Biochemist: What is the target, and where is its site?

Structural biologist: It is a putative cellobiose-specific phosphotransferase IIB component from the Terrabacteria group. The site spans loops and neighbouring helices, mixing nonpolar and positively charged side chains. All structures and effects of sequence changes here are computed, not measured.

Biochemist: The target sequence is: MKKITLLCAAGMSTSMLVKAMQKAAADENFECEIAAFPTSEAKEKAAGSDVILLGPQVRFQKGKIAELLPGIPVEAIDMRMYGRMDGAGVLKFAREKMNA

The starting 94-residue minibinder is: SEEEEEEDALFEEHLRELVEELKGELSPEILRVLIRFIREAHKKGNAGKLSDEQARILRRVLKKASKKEREIVKEIIRVFFGEKSVKEVFAELQ

Folding the sequences together gives this model.
């Protein structure tokens, strides 16, 4: 089972995007765990992830997160994709980055 | 702190990139208001939520905006301030 972790700003509601991604995963019969946490919890919550996705609002922290969790791909979600709540697009992006 | 100063510099670089990306899609007035509120939220270290006053200001500048501009602003607000702020600004715009 693959683990996809989203890291976003503290207090930011990401439940709609996570649900949209979960729906897309079910539609594709892709078994994965998708969860979102604030960037302050990255070391604890993103450990063991197959890919870490950053909300575009915390894209500037990409380098810091990659240093905290070496060996895990860390990529920022496209702003328009995030803002449109494009769960299928974000899931496709995640799957491409974990296989790269 | 030194770590906080480095993050502030990276954040300001991110804002400059955002401005360049949106320059051709949003009027200068709308863009300046959005960037100001995004910067204010970062300085407060807050959860990225618009105040009632900020939402009121955004509604005022958005009344003159095209449909395309309103959709882009909705997406930006969702990214930086969340769905509750989107609803606050746009529920009363019509």
């Amino acid at each position: 089972m693959k683990k996809i972790t989203l890291l976003c700003a503290a207090g930011m509601s990401t439940s709609m995007l996570v649900k949209a991604m979960q729906k897309a995963a079910a539609d594709e019969n892709f078994e994965c765990e998708i969860a979102a946490f604030p960037t302050s919890e990255a070391k604890e919550k993103a450990a063991g992830s197959d890919v870490i996705l950053l909300g575009p609002q915390v894209r500037f922290q990409k380098g810091k997160i990659a240093e905290l969790l070496p060996g895990i791909p860390v990529e920022a979600i496209d702003m328009r994709m995030y803002g449109r709540m494009d769960g299928a697009g974000v899931l496709k992006f995640a799957r491409e980055k974990m296989n790269a | 702190s030194e770590e906080e100063e480095e993050e502030d510099a990276l954040f300001e670089e991110h804002l400059r990139e955002l401005v360049e990306e949106l320059k051709g899609e949003l009027s200068p007035e709308i863009l300046r208001v959005l960037i100001r509120f995004i910067r204010e939220a970062h300085k407060k270290g807050n959860a990225g939520k618009l105040s009632d006053e900020q939402a009121r200001i955004l509604r005022r500048v958005l009344k003159k905006a095209s449909k395309k501009e309103r959709e882009i602003v909705k997406e930006i607000i969702r990214v930086f301030f969340g769905e509750k702020s989107v609803k606050e600004v746009f529920a009363e715009l019509q």

Do E75->L and V79->M, in binder helix 4, weaken the predicted interaction?

Structural biologist: Yes, they weaken it. Binder E75 forms salt bridges with target R80 and R84 and lies against G83 and R84; leucine touches only G83. Methionine keeps valine's contacts with target P56, M79 and Y82. Reduced coverage at 75 may matter, but neither replacement is isolated.

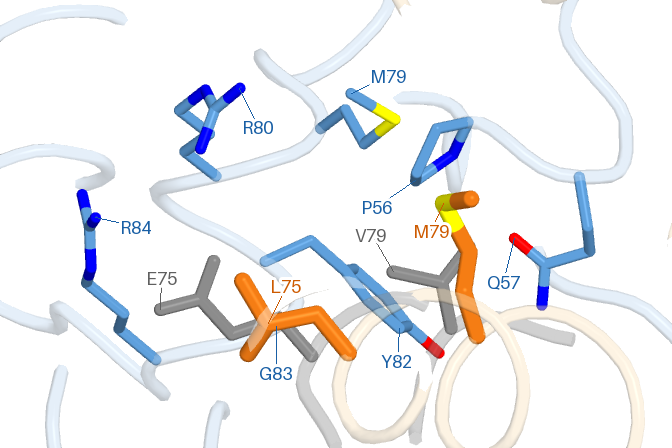
V79->M and E75->L near target P56, M79, R80 and R84, with old side chains gray, new ones orange and target residues blue. Here and below, any dashes link polar atoms that lie close in one sampled model; the text goes by what most predictions agree on, which may be fewer bonds.

Biochemist: What is the predicted impact of K44->A, in helix 2?

Structural biologist: Binding strength drops sharply, and the model cannot place the binder reliably. The lysine has no consistent target contact, so contacts don't explain this.

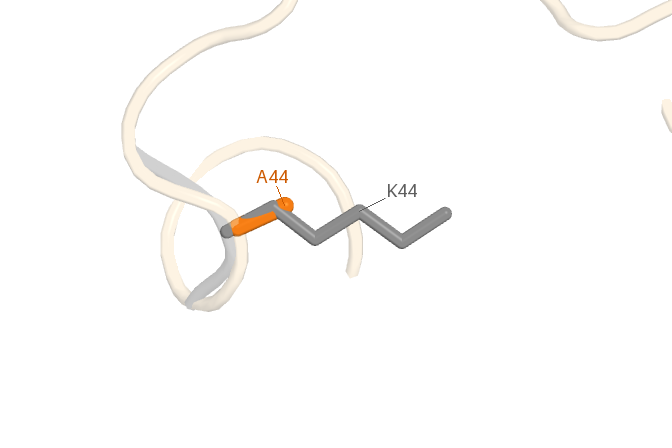
K44->A overlaid on the earlier pose, with no target residue close enough to draw.

Biochemist: Is predicted binding worse or better with E7->V in helix 1 and A47->E in a loop?

Structural biologist: Much worse, with no dependable pose. Binder E7 lies against target F60 and pairs with K64, while A47 grazes target A10, G11 and M12. Either the lost charge or the added one could be responsible.

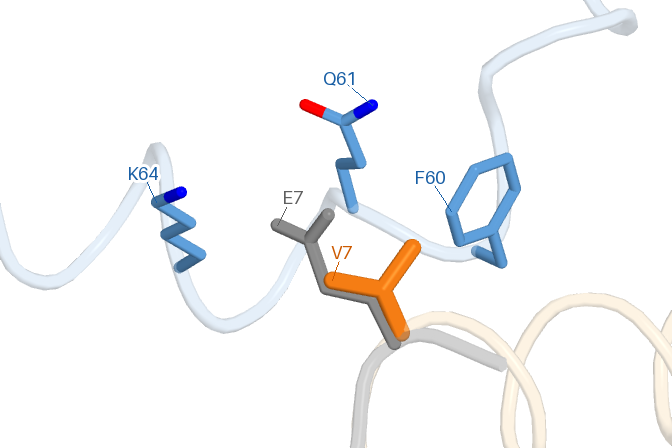
E7->V overlaid on the earlier pose, near target F60, Q61 and K64.

Biochemist: How does H14->Y in helix 1, with E83->Q in helix 5, compare in predicted affinity?

Structural biologist: It outperforms the start and becomes the working design. Tyrosine retains histidine's contact with target R59 and adds a hydrogen bond to the P56 backbone, plausibly through its longer reach. Glutamine rests on target M16, as glutamate does. The new bond may help, though the credit cannot be divided.

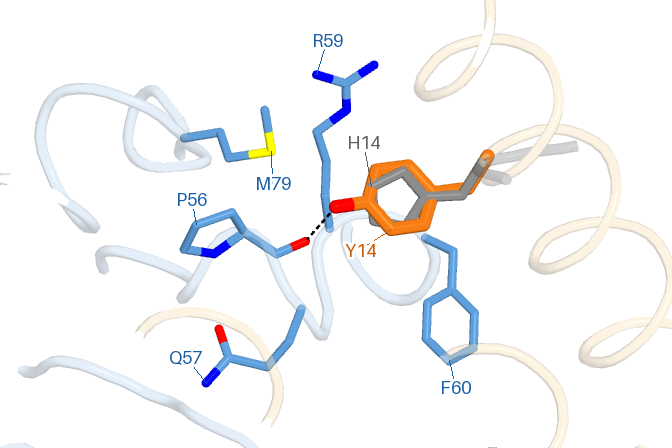
H14->Y near target P56, R59 and F60.

Biochemist: After Y14->M and F81->I, is the binder expected to attach better?

Structural biologist: No, far less well, and its placement becomes uncertain. Methionine lacks the ring that meets target R59 and the hydroxyl for bonding to P56. Binder F81, in helix 4, only brushes target M12, but changing it might disturb the fold.

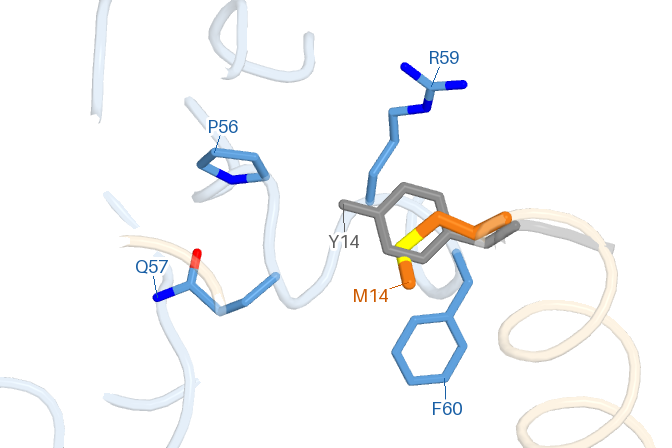
Y14->M overlaid on the earlier pose, near target P56, R59 and F60.

Biochemist: I need a binder at least as good as the working design. Does G48->F with V79->Y clear that bar?

Structural biologist: No, it is predicted to fall far short, without a reliable pose. Binder loop residue G48 has no stable target contact, whereas V79 sits against target P56, M79 and Y82. Tyrosine may crowd that spot, or phenylalanine may strain the loop.

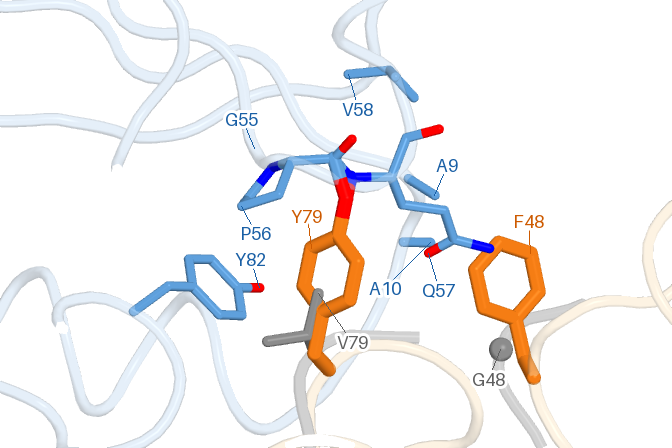
V79->Y and G48->F near target A9, A10, P56, Q57 and Y82.

Biochemist: Does F11->I, in helix 1, weaken the modelled interaction?

Structural biologist: Yes, greatly. Both side chains touch target F60, but binder E7 loses its salt bridge to target K64. An aromatic ring probably seats this helix better than a shorter, branched chain.

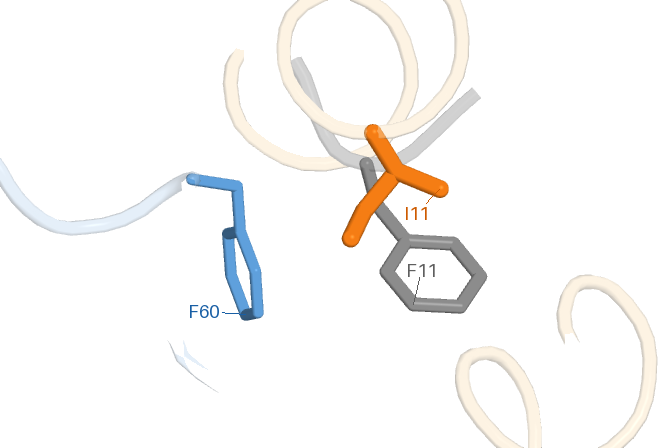
F11->I beside target F60.

Biochemist: What do E7->M and E75->D do to predicted binding strength?

Structural biologist: It decreases. Methionine trades the salt bridge with target K64 for contact with F60 and Q61. The shorter aspartate keeps target R80 and G83 but misses R84, and binder E25 loses its pairing with R80. Either replacement could account for the decline.

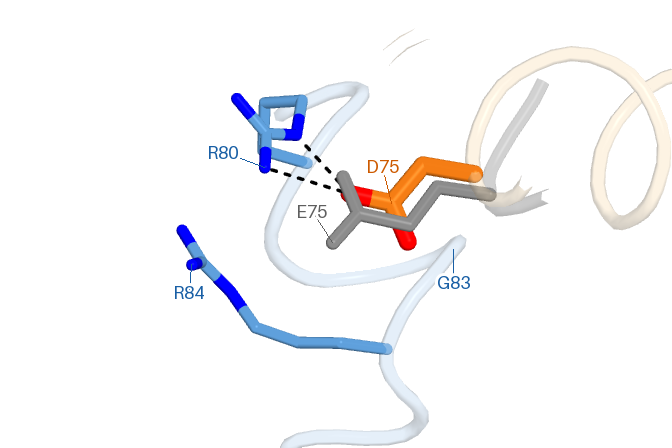
E75->D near target R80, G83 and R84.

Biochemist: Is modelled binding worse or better with E75->I?

Structural biologist: Better, so it joins the working design. Isoleucine gives up both salt bridges yet lies against target M79, G83 and R84. Nearby, binder R78 regains contact with target G83, and V79 shifts from target M79 to Q57. A compact nonpolar fit seems worth more here than charge pairing.

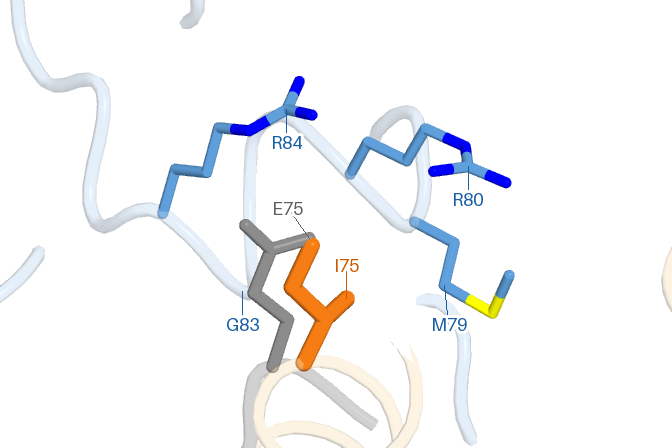
E75->I near target M79, R80, G83 and R84.

Biochemist: How does E2->P with V79->A compare with the working design?

Structural biologist: Its predicted affinity is higher, and both replacements carry forward. Position 2, at the start of helix 1, makes no lasting target contact either way. Alanine sheds valine's packing on target P56, Q57 and Y82, but its backbone hydrogen-bonds to Q57, and binder F80 gains target P56 and M79. A smaller side chain may allow closer approach, though proline could contribute.

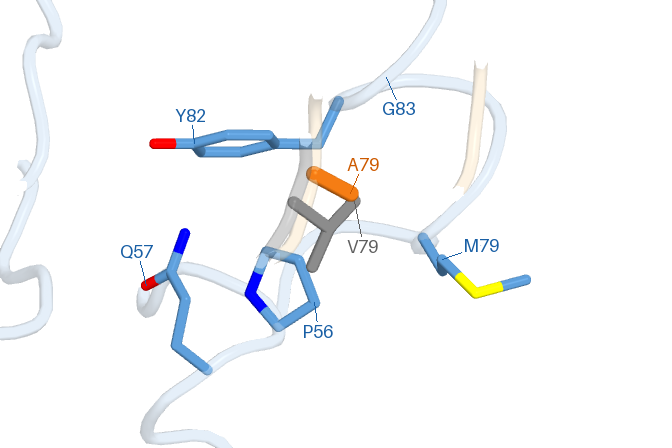
V79->A near target P56, Q57 and Y82.

Biochemist: After N46->G, is the binder expected to attach better?

Structural biologist: No, about as before, so the asparagine stays. This loop position skims target A10 before and A9 after, suggesting its side chain contributes little.

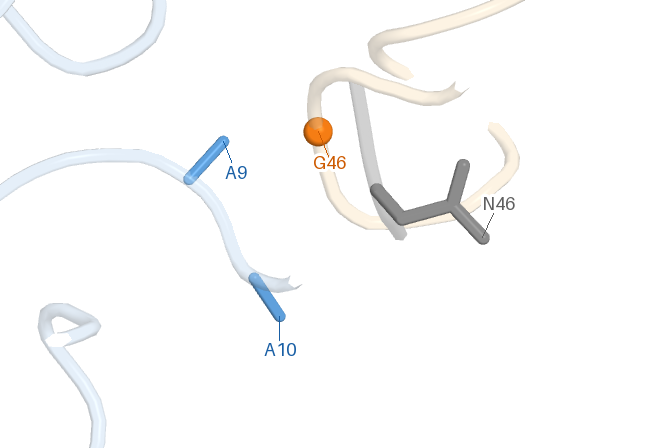
N46->G near target A9 and A10.

Biochemist: Does A47->E alone at least match the working design?

Structural biologist: No, its predicted binding falls short. Alanine lightly touches target A9, A10, M12 and Q57; glutamate grazes only A10, and binder A79 loses its bond to Q57. A larger, charged group probably suits this uncharged patch poorly.

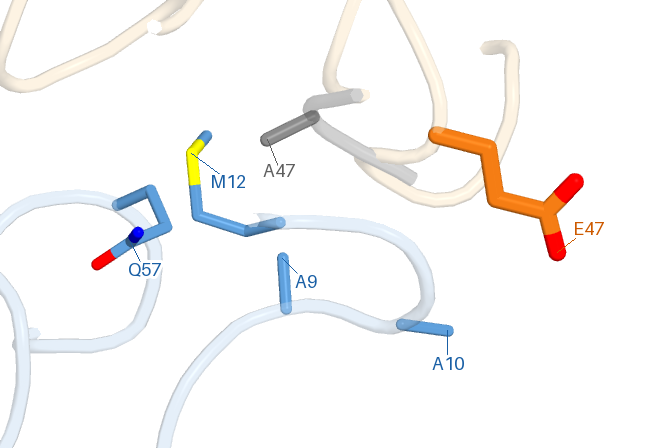
A47->E near target A9, A10, M12 and Q57.

Biochemist: Do E25->G and F81->Y weaken the predicted interaction?

Structural biologist: Yes, severely. Glycine removes a salt bridge from a binder loop to target R80, while tyrosine, like phenylalanine, just brushes target M12. Binder L18 and F80 also lose target M79, and I75 loses R80. E25 may anchor this side, but the step doesn't isolate it.

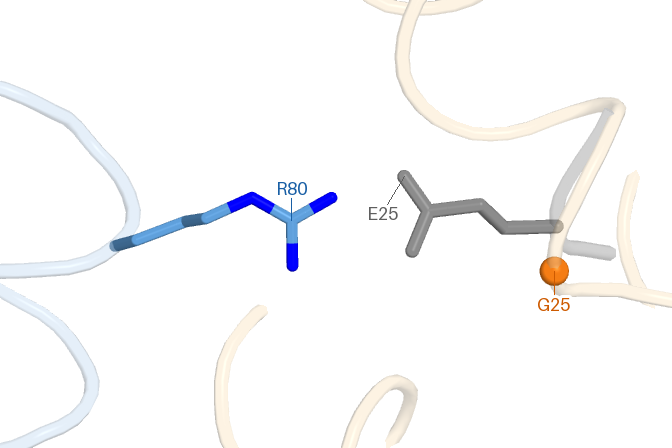
E25->G near target R80.

Biochemist: What is the predicted impact of E7->M with F11->V?

Structural biologist: Binding strength decreases. Both positions still touch target F60, but the salt bridge from 7 to target K64 goes. So do binder E17's pairing with target R59 and the contacts of A79 and F80 with Q57. This fits a preference for glutamate at 7 and phenylalanine at 11, without separating them.

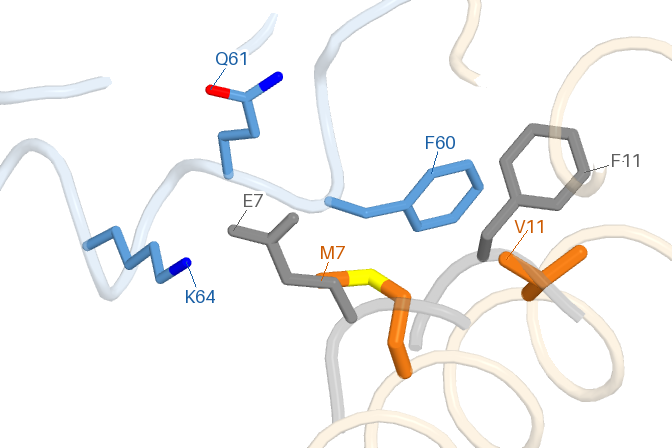
E7->M and F11->V near target F60, Q61 and K64.

Biochemist: Is predicted binding worse or better with N46->G and I75->E?

Structural biologist: Far worse. Glycine again skims target A9 instead of A10; since that is neutral alone, glutamate is the likely cause. It keeps target G83 and R84 and forms a salt bridge with R80, but binder E21 loses its own bridge to R80 and sits near the like-charged target D78. The binder's acids may be competing for one arginine.

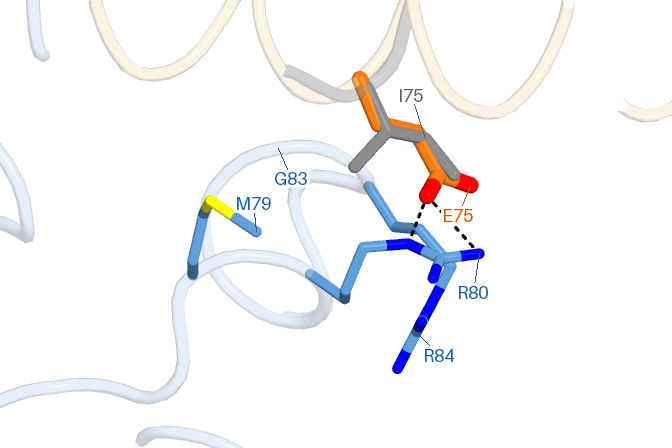
I75->E near target M79, R80, G83 and R84.

Biochemist: How does E3->L with I75->F compare in expected affinity?

Structural biologist: It falls far below the working design. Binder E3, in helix 1, pairs with target K64; leucine makes no persistent contact. Phenylalanine touches target R80, G83 and R84, as isoleucine does, but binder A79 loses its bond to target Q57 and E21 approaches target D78. Lost charge, added bulk or both may be responsible.

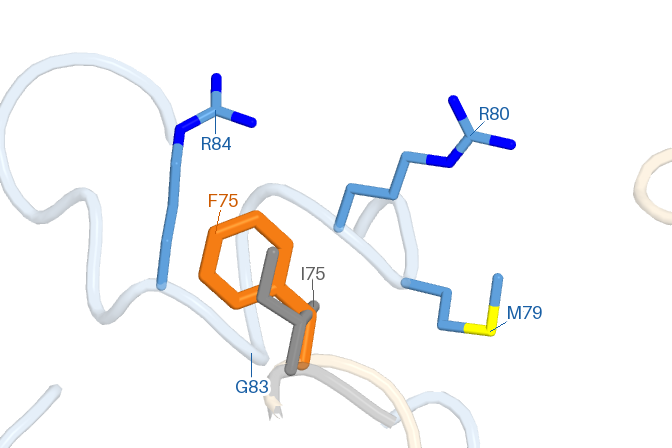
I75->F near target M79, R80, G83 and R84.

Biochemist: After F11->Y and R78->Q, is the binder expected to attach better?

Structural biologist: No, less well. Tyrosine still meets target F60. In helix 4, glutamine keeps arginine's packing on target G83 and M85 but loses its hydrogen bond to the G83 backbone. That is a plausible cost, although tyrosine's hydroxyl might also interfere.

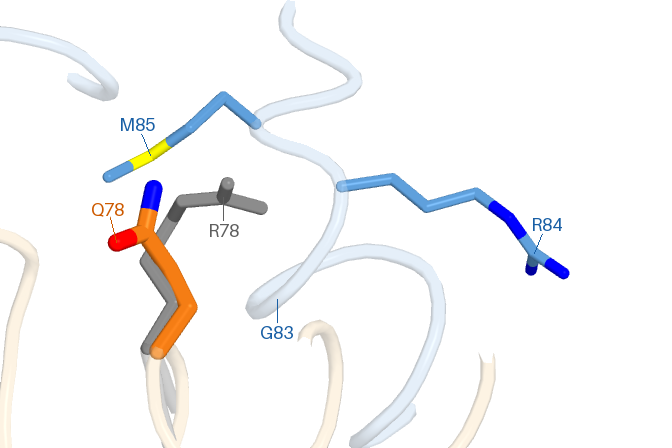
R78->Q near target G83, R84 and M85.

Biochemist: Which design is best overall?

Structural biologist: The one carrying E2->P, H14->Y, E75->I, V79->A and E83->Q. It is predicted to bind far better than the start, with a confidently modelled interface.

Its sequence is: SPEEEEEDALFEEYLRELVEELKGELSPEILRVLIRFIREAHKKGNAGKLSDEQARILRRVLKKASKKEREIVKIIIRAFFGQKSVKEVFAELQ

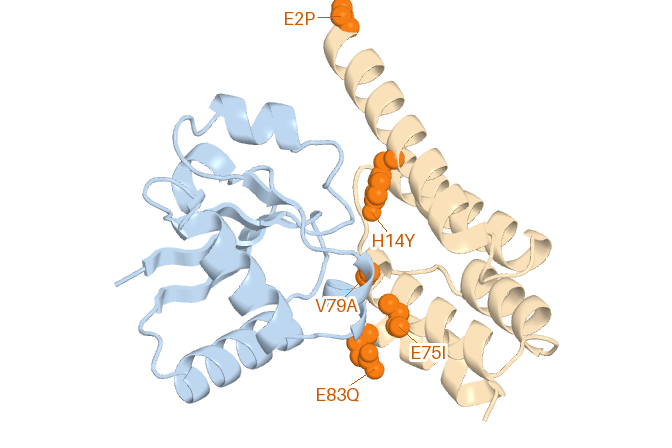
The final complex, with the target pale blue, the binder pale orange and side chains differing from the start as orange spheres.

Biochemist: What does this target want from a binder?

Structural biologist: The predictions favor two main contact regions. In binder helix 1, they favor phenylalanine at 11 against target F60 and tyrosine at 14 against R59. In helix 4, they favor isoleucine at 75 over target G83 and its flanking arginines, arginine at 78 bonding to the G83 backbone, and alanine at 79 bonding through its backbone to Q57. Binder F80, L18 and I76 cover target M79.

Around these, binder glutamates meet positive charges: 3 and 7 with target K64, 17 with R59, and 21 and 25 with R80. Several of these preferences rest on paired replacements or contacts alone.

The predictions argue against acids at binder 47 or 75, a branched side chain at 11, alanine at 44 and, less certainly, bulky rings at 75 or 79 and loss of the surrounding glutamates.